# A nanobody against a RelE/ParE family toxin, side chain by side chain

Our starting design is a nanobody of 116 residues that lies across the helices of its target and runs its CDR3 loop alongside a strand. The target is a RelE/ParE family toxin of a type II toxin-antitoxin system from Chloroflexota.

Here is the toxin: MPTYEVLLRRRAEKQLDRVPYADHLRIVQALLALQDEPRPAGCRKLFDAIYRIRVGAYRIVYKVDDEKKQVVVGKIARRREDTYKGIGGLFQ

And here is the starting nanobody: EVQLQASGGGLVQAGGSLRLSCAASRSISTFRTTGWYRQAPGKQRELVASIRRGGDTDYPDSVKGRFAISRDNAENTVYLQMNSLKPEDTAVYYCNTLVEGYGFFWGQGTQVTVSS

Predicted structure:
Amino acid sequence: MPTYEVLLRRRAEKQLDRVPYADHLRIVQALLALQDEPRPAGCRKLFDAIYRIRVGAYRIVYKVDDEKKQVVVGKIARRREDTYKGIGGLFQ
Amino acid sequence: EVQLQASGGGLVQAGGSLRLSCAASRSISTFRTTGWYRQAPGKQRELVASIRRGGDTDYPDSVKGRFAISRDNAENTVYLQMNSLKPEDTAVYYCNTLVEGYGFFWGQGTQVTVSS
Repeated sequence: MPTYEVLLRRRAEKQLDRVPYADHLRIVQALLALQDEPRPAGCRKLFDAIYRIRVGAYRIVYKVDDEKKQVVVGKIARRREDTYKGIGGLFQ
Repeated sequence: EVQLQASGGGLVQAGGSLRLSCAASRSISTFRTTGWYRQAPGKQRELVASIRRGGDTDYPDSVKGRFAISRDNAENTVYLQMNSLKPEDTAVYYCNTLVEGYGFFWGQGTQVTVSS
């Protein structure tokens, strides 16, 4: 069974709903994989306990709490120039 | 919080059919994406069917045309209809769902054994 719980903040849930059909399953599978390995190969640490993974043109920004064994997903969005602006507020 | 109970497995001859059920402890109206996964001994767990809230479904080529996932909101259950079963479909089958406001939940597995 999984080591970490993977939770989505309301913003990330809404963003996931807007993902096109062709990309949706890949993103869901990437989120599910974080349950077993919250820092997969190719992840990038952005700030404090905040990380990013890539899924095609999408970036998933999440926070890892190793004490609670939780991953909280804060953003699911296509790559943009300012994708990571205001990241700290995503988990407030 | 959300409990999932997978059932409907069993022993069946090749060519046969089974219907698996994933019953939820609360309304499945909050399920965003539900999937059926299987794992045979010594192999990695693999997705065999998914359904999103809007009704869109997806299947790997290995089961496409033979398996069908569906939702029944009145029964709070997600089903996997498995037709034309083959010995290579033998595995423990699990359901998993992404629940609005929460996260991912797994059901316990149900054994499917297909004899030749």

Every structure and every shift in binding comes from computation, not experiment. Residues are numbered sequentially along each chain, rather than by an antibody scheme.

The nanobody's CDR3 makes backbone hydrogen bonds with the toxin's strand at V6 and L8. CDR1 meets the toxin's acidic E13 and D17, while CDR2 covers its Y21, H24 and L25. The framework joins in, with Y37 and W106 hydrogen bonding to toxin Q29 and Q35, respectively.

Each variant is built on the best design so far, which I'll call the template.

## The hydrophobic patch and CDR2

We begin with D56->E and F104->L. In CDR2, D56 rests against toxin Y21. In CDR3, F104 pairs its backbone with toxin V6 and sets its ring among toxin V6, V28, L31 and L32, which I'll call the hydrophobic patch.

The pair is predicted to be strongly deleterious, and no reliable pose emerges. Leucine may fill the patch less well than a ring, but we cannot separate the two mutations.

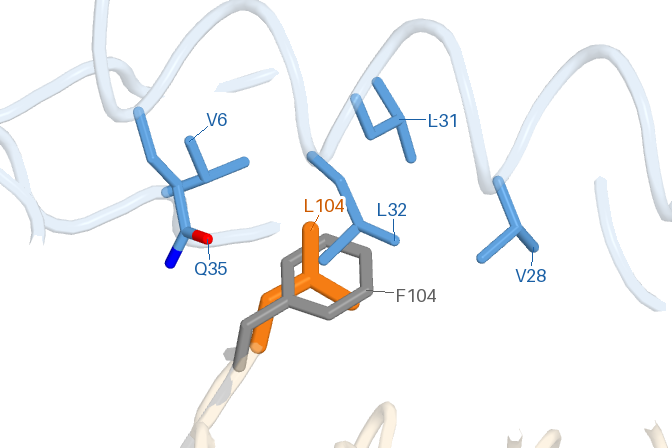
F104->L, with the old side chain in gray, the new one in orange, and toxin V6, V28, L31, L32 and Q35 in blue. These views use one predicted model apiece and draw its polar contacts as dashes; some don't hold up in repeat predictions, and the text doesn't count them.

Next is D58->E, in CDR2, where the aspartate lies against toxin L25. This is predicted to be neutral, so we keep the template. Glutamate touches the same leucine, and nanobody Y37 adds packing against toxin Q29. A longer acid presumably offers a hydrophobic neighbor little that is new.

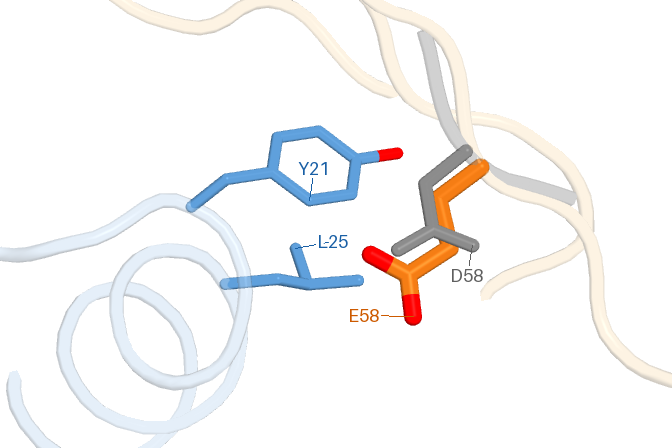
D58->E beside toxin Y21 and L25.

## Around the acidic helix

Now take R32->K together with V99->I. In CDR1, R32 leans on toxin E13 and forms salt bridges with E13 and D17, while V99 in CDR3 only grazes E13.

This variant is superior by the score, and both mutations enter the template. K32 preserves the arginine's contacts, and I99 has no lasting contact with the toxin. Elsewhere, nanobody Y102 gains a hydrogen bond to toxin E5 and packing against L7, and nanobody F104 reaches toxin L8. CDR3 may be settling more closely along the strand, though either mutation could be responsible.

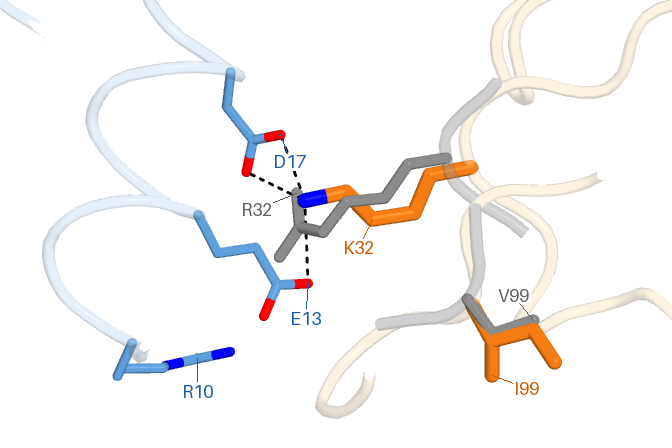
R32->K and V99->I with toxin R10, E13 and D17.

Consider G101->E and G103->E, both in CDR3. The backbone of G101 hydrogen bonds to toxin E13, and G103 brushes toxin V6, L7 and L8.

By the score, the result is far inferior, and the nanobody cannot be placed with confidence. Glycine fits tight spaces and unusual turns, so glutamates may distort the loop, besides bringing negative charge toward E13.

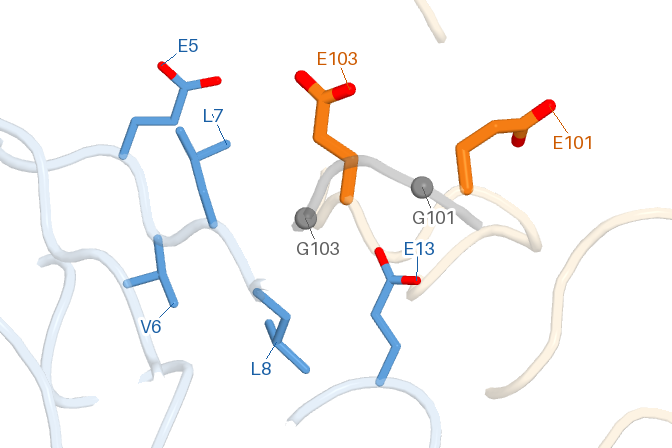
G101->E and G103->E with toxin E5, V6, L7, L8 and E13.

What about K32->R alone? The lysine bridges to toxin E13 and D17, and this mutation restores the original residue while retaining I99.

It is predicted to be deleterious, so lysine stays. Arginine makes the same salt bridges, and nanobody R52 gains hydrogen bonds to the toxin backbone at D17 and V19, but nanobody Y102 loses toxin E5 and L7. So lysine itself matters in this background, perhaps because its smaller tip lets the neighboring CDR3 sit more comfortably.

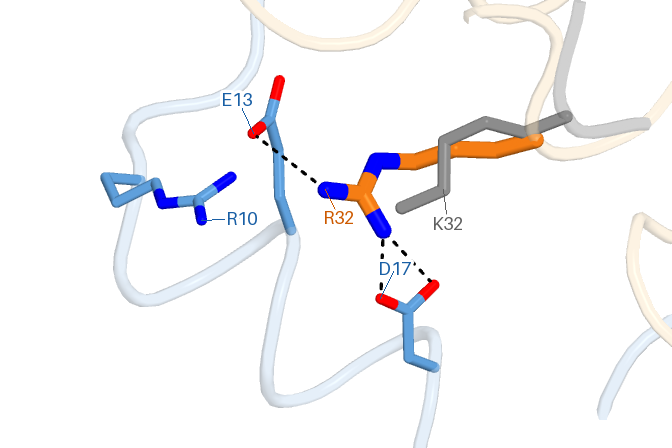
K32->R near toxin R10, E13 and D17.

## CDR3 along the strand

We move to L98->M, where the nanobody's leucine contacts toxin L8. The prediction is strongly deleterious. Methionine keeps L8 and even reaches toxin L16, but nanobody Y37 loses its hydrogen bond to toxin Q29, and Y102 lets go of toxin E5 and L7. The longer side chain may gain its local contact by shifting the rest of the interface.

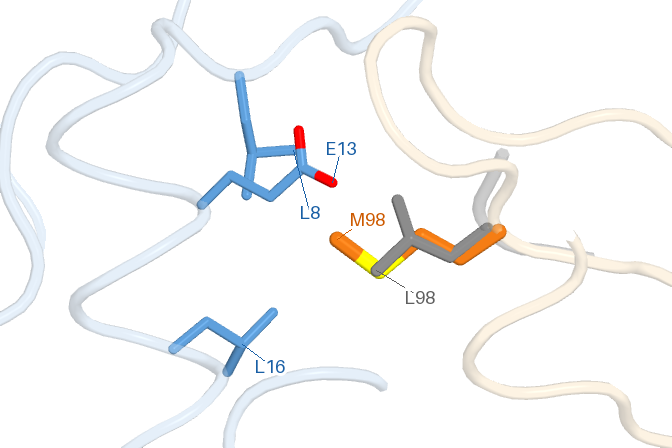
L98->M with toxin L8, E13 and L16.

The next variant combines E100->R and G103->Y. In the template, E100 only skims toxin E13, and G103 lies lightly along toxin V6, L7 and L8.

Together they are far inferior by the score, with no dependable pose. A positive charge near E13 sounds attractive, but any benefit could be hidden by a tyrosine crowding the strand. Both variants that replace G103 fare badly, although neither isolates it.

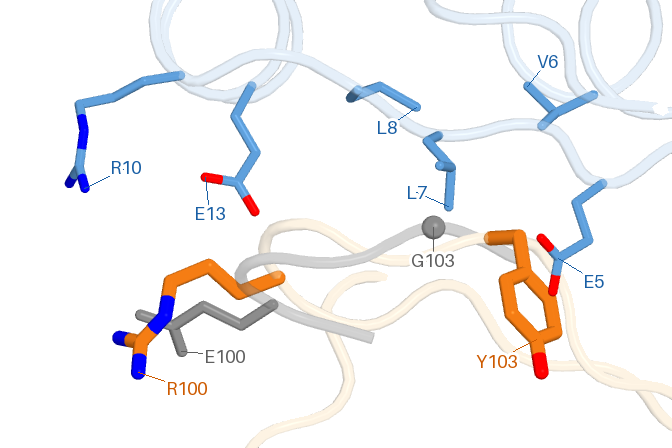
E100->R and G103->Y with toxin E5, V6, L7, L8, R10 and E13.

With F104->M, we change only the ring that sits among toxin V6, L8, V28, L31 and L32. This is predicted to be severely deleterious, and it leaves the pose uncertain. Methionine is hydrophobic too, which suggests that the patch also needs the breadth and rigidity of phenylalanine.

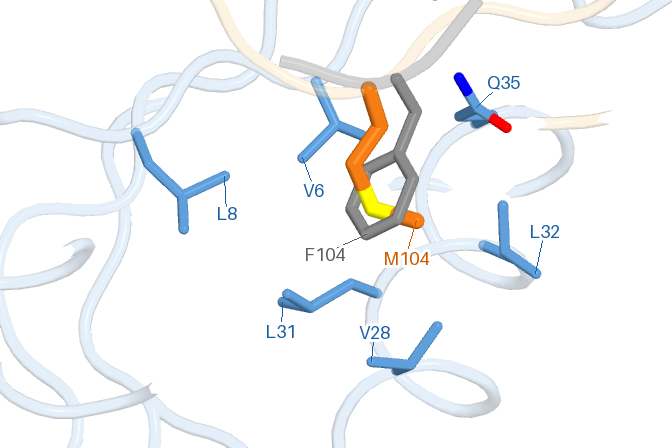
F104->M among toxin V6, L8, V28, L31, L32 and Q35.

Then comes L98->G, at the leucine that touches toxin L8. The variant ranks far inferior by the score and yields no trustworthy pose. Glycine probably leaves a gap and loosens the loop. Taken with methionine, it suggests that this position favors leucine's particular size and shape.

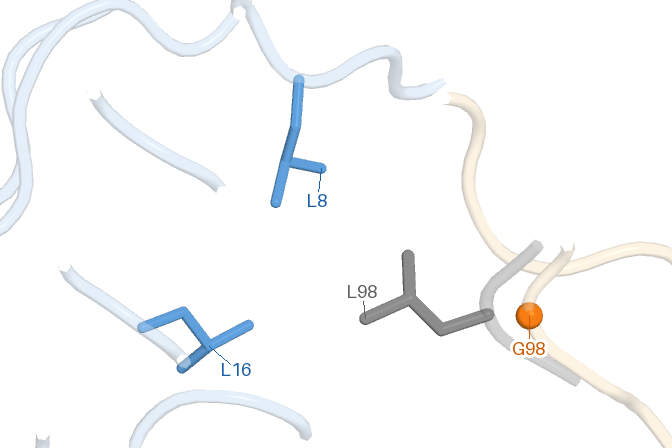
L98->G with toxin L8 and L16, the variant overlaid on the template's pose.

Now we pair Y102->Q with F104->R. Y102 hydrogen bonds to toxin E5, lies against L7 and pairs backbones with L8, while F104 occupies the hydrophobic patch.

The combination is predicted to be highly deleterious, and we have no firm pose to inspect. Burying arginine's charge would likely be costly, and losing the tyrosine ring may add to that.

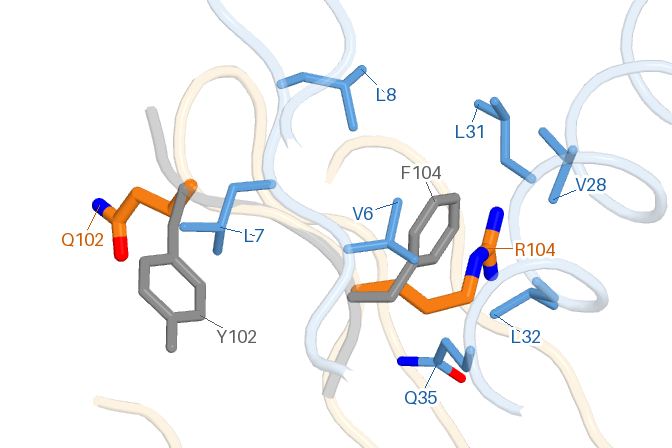
Y102->Q and F104->R overlaid on the template's pose, with toxin V6, L7, L8, V28, L31, L32 and Q35.

F104->T puts threonine in place of that same ring in the patch. By the score it is far inferior, and its placement is unresolved. Small and partly polar, threonine probably cannot span the space between the toxin's strand and helix as phenylalanine does.

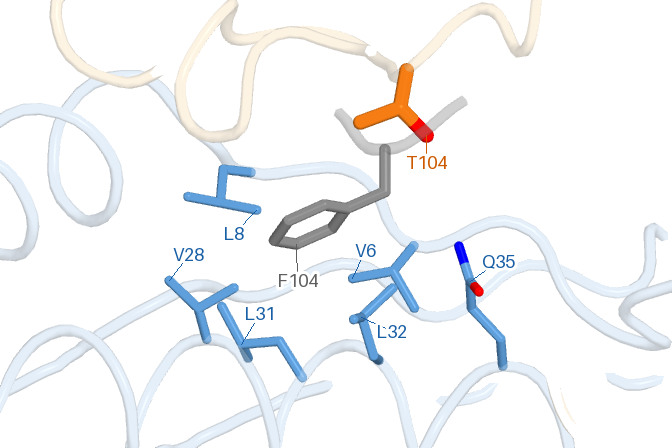
F104->T among toxin V6, L8, V28, L31, L32 and Q35.

## CDR1, CDR2 and the helices

Our template still carries just R32->K and V99->I. On it we try D58->Y, at the aspartate beside toxin L25. The predicted effect is neutral, and the template stands. Tyrosine contacts the same leucine, so an aromatic ring as such seems to bring no advantage here.

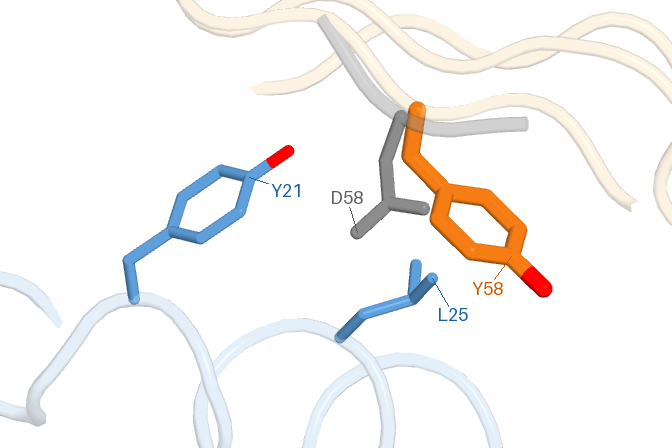
D58->Y beside toxin Y21 and L25.

Next we have K32->N with N96->D. The nanobody's K32 pairs with toxin E13 and D17, and its N96, in CDR3, rests on toxin L32.

This variant is predicted to be strongly deleterious, with no convincing pose. Asparagine cannot form the salt bridges, and aspartate would put a charge against a leucine. Either could explain the result.

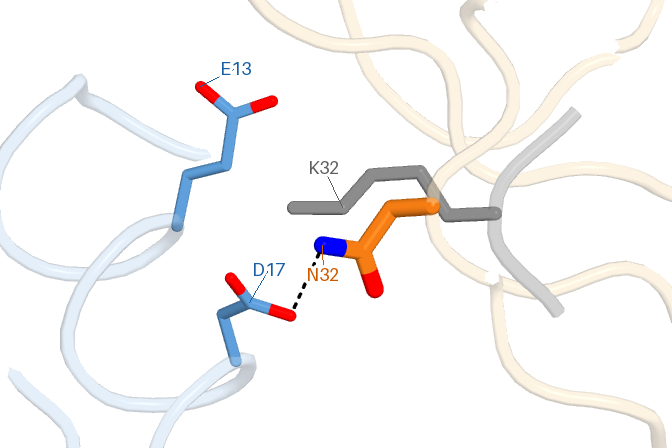
K32->N with toxin E13 and D17.

Within CDR1, we combine T30->G and K32->R. T30 has no consistent partner on the toxin, whereas K32 engages toxin E13 and D17.

The pair is far inferior by the score. Arginine retains the salt bridges, glycine makes no stable contact, and nanobody R52 gains a hydrogen bond to the backbone of toxin D17. However, nanobody Y102 loses toxin E5, L7 and its backbone bond to L8, and nanobody E100 comes close to the like charge of toxin E13. Since K32->R alone costs less, glycine appears to add harm, perhaps by making CDR1 too flexible.

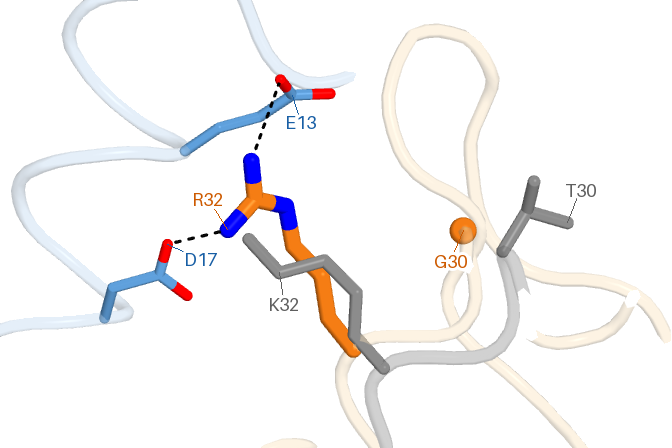
T30->G and K32->R with toxin E13 and D17.

Next door is S29->F, at a nanobody serine with no persistent toxin contact. It is predicted to be beneficial and joins the template. The phenylalanine makes no lasting contact either. Nanobody R52 now meets toxin Y21, and the backbone of F104 hydrogen bonds to toxin Q35. Meanwhile, K32 loses its packing against toxin E13, and Y102 gives up toxin E5 and L7. These mixed changes do not explain the gain, though an effect on loop shape is possible.

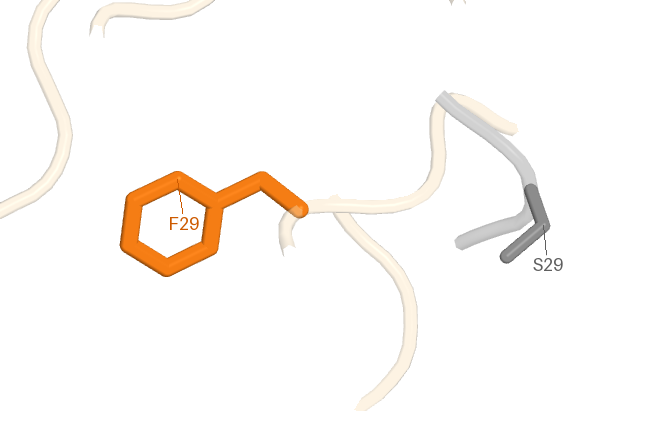
S29->F, with the old nanobody overlaid on the new pose and no toxin residue near enough to draw.

On that template we make D58->W, again at the aspartate against toxin L25. The variant is superior by the score and becomes the template. Tryptophan lies on the same leucine. Nanobody K32 regains its packing with toxin E13, and R52 trades toxin Y21 for a hydrogen bond to the D17 backbone, while framework R45 loses a salt bridge to toxin D36.

The larger ring may cover L25 better than glutamate or tyrosine can. But those were tried without F29, so the background could also matter.

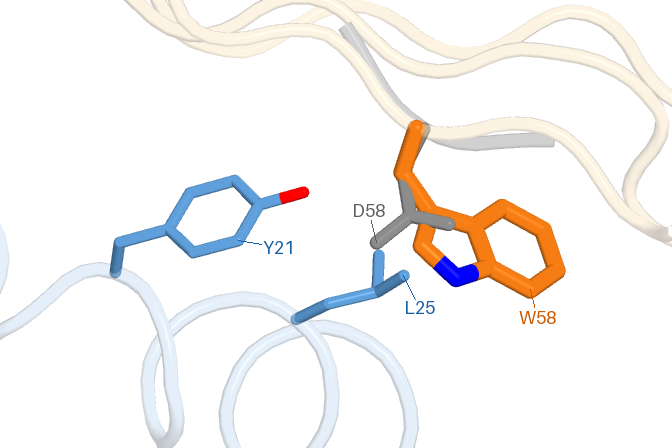
D58->W beside toxin Y21 and L25.

## The interface as a whole

The best design overall carries S29->F, R32->K, D58->W and V99->I. It is far superior to the start by the score, and its interface is predicted with confidence.

Here is its sequence: EVQLQASGGGLVQAGGSLRLSCAASRSIFTFKTTGWYRQAPGKQRELVASIRRGGDTWYPDSVKGRFAISRDNAENTVYLQMNSLKPEDTAVYYCNTLIEGYGFFWGQGTQVTVSS

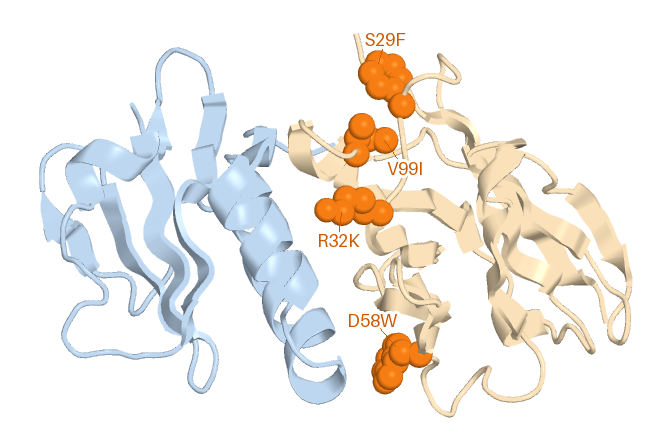
The final complex, with the toxin in pale blue, the nanobody in pale orange, and side chains that differ from the start as orange spheres.

So what does this toxin want from a binder? The predictions favor a CDR3 that pairs its backbone with the toxin's strand through Y102 and F104, with phenylalanine at 104 filling the hydrophobic patch and leucine at 98 against toxin L8. They favor lysine over arginine at nanobody position 32, facing toxin E13 and D17. They also favor tryptophan at 58 over toxin L25, and phenylalanine at nanobody position 29, away from direct contact.

They disfavor replacing F104 or L98, even with methionine. With less certainty, because the mutations came in pairs, they argue for keeping glycine at nanobody positions 101 and 103, and for avoiding glycine at 30, an uncharged residue at 32 and an acid at 96.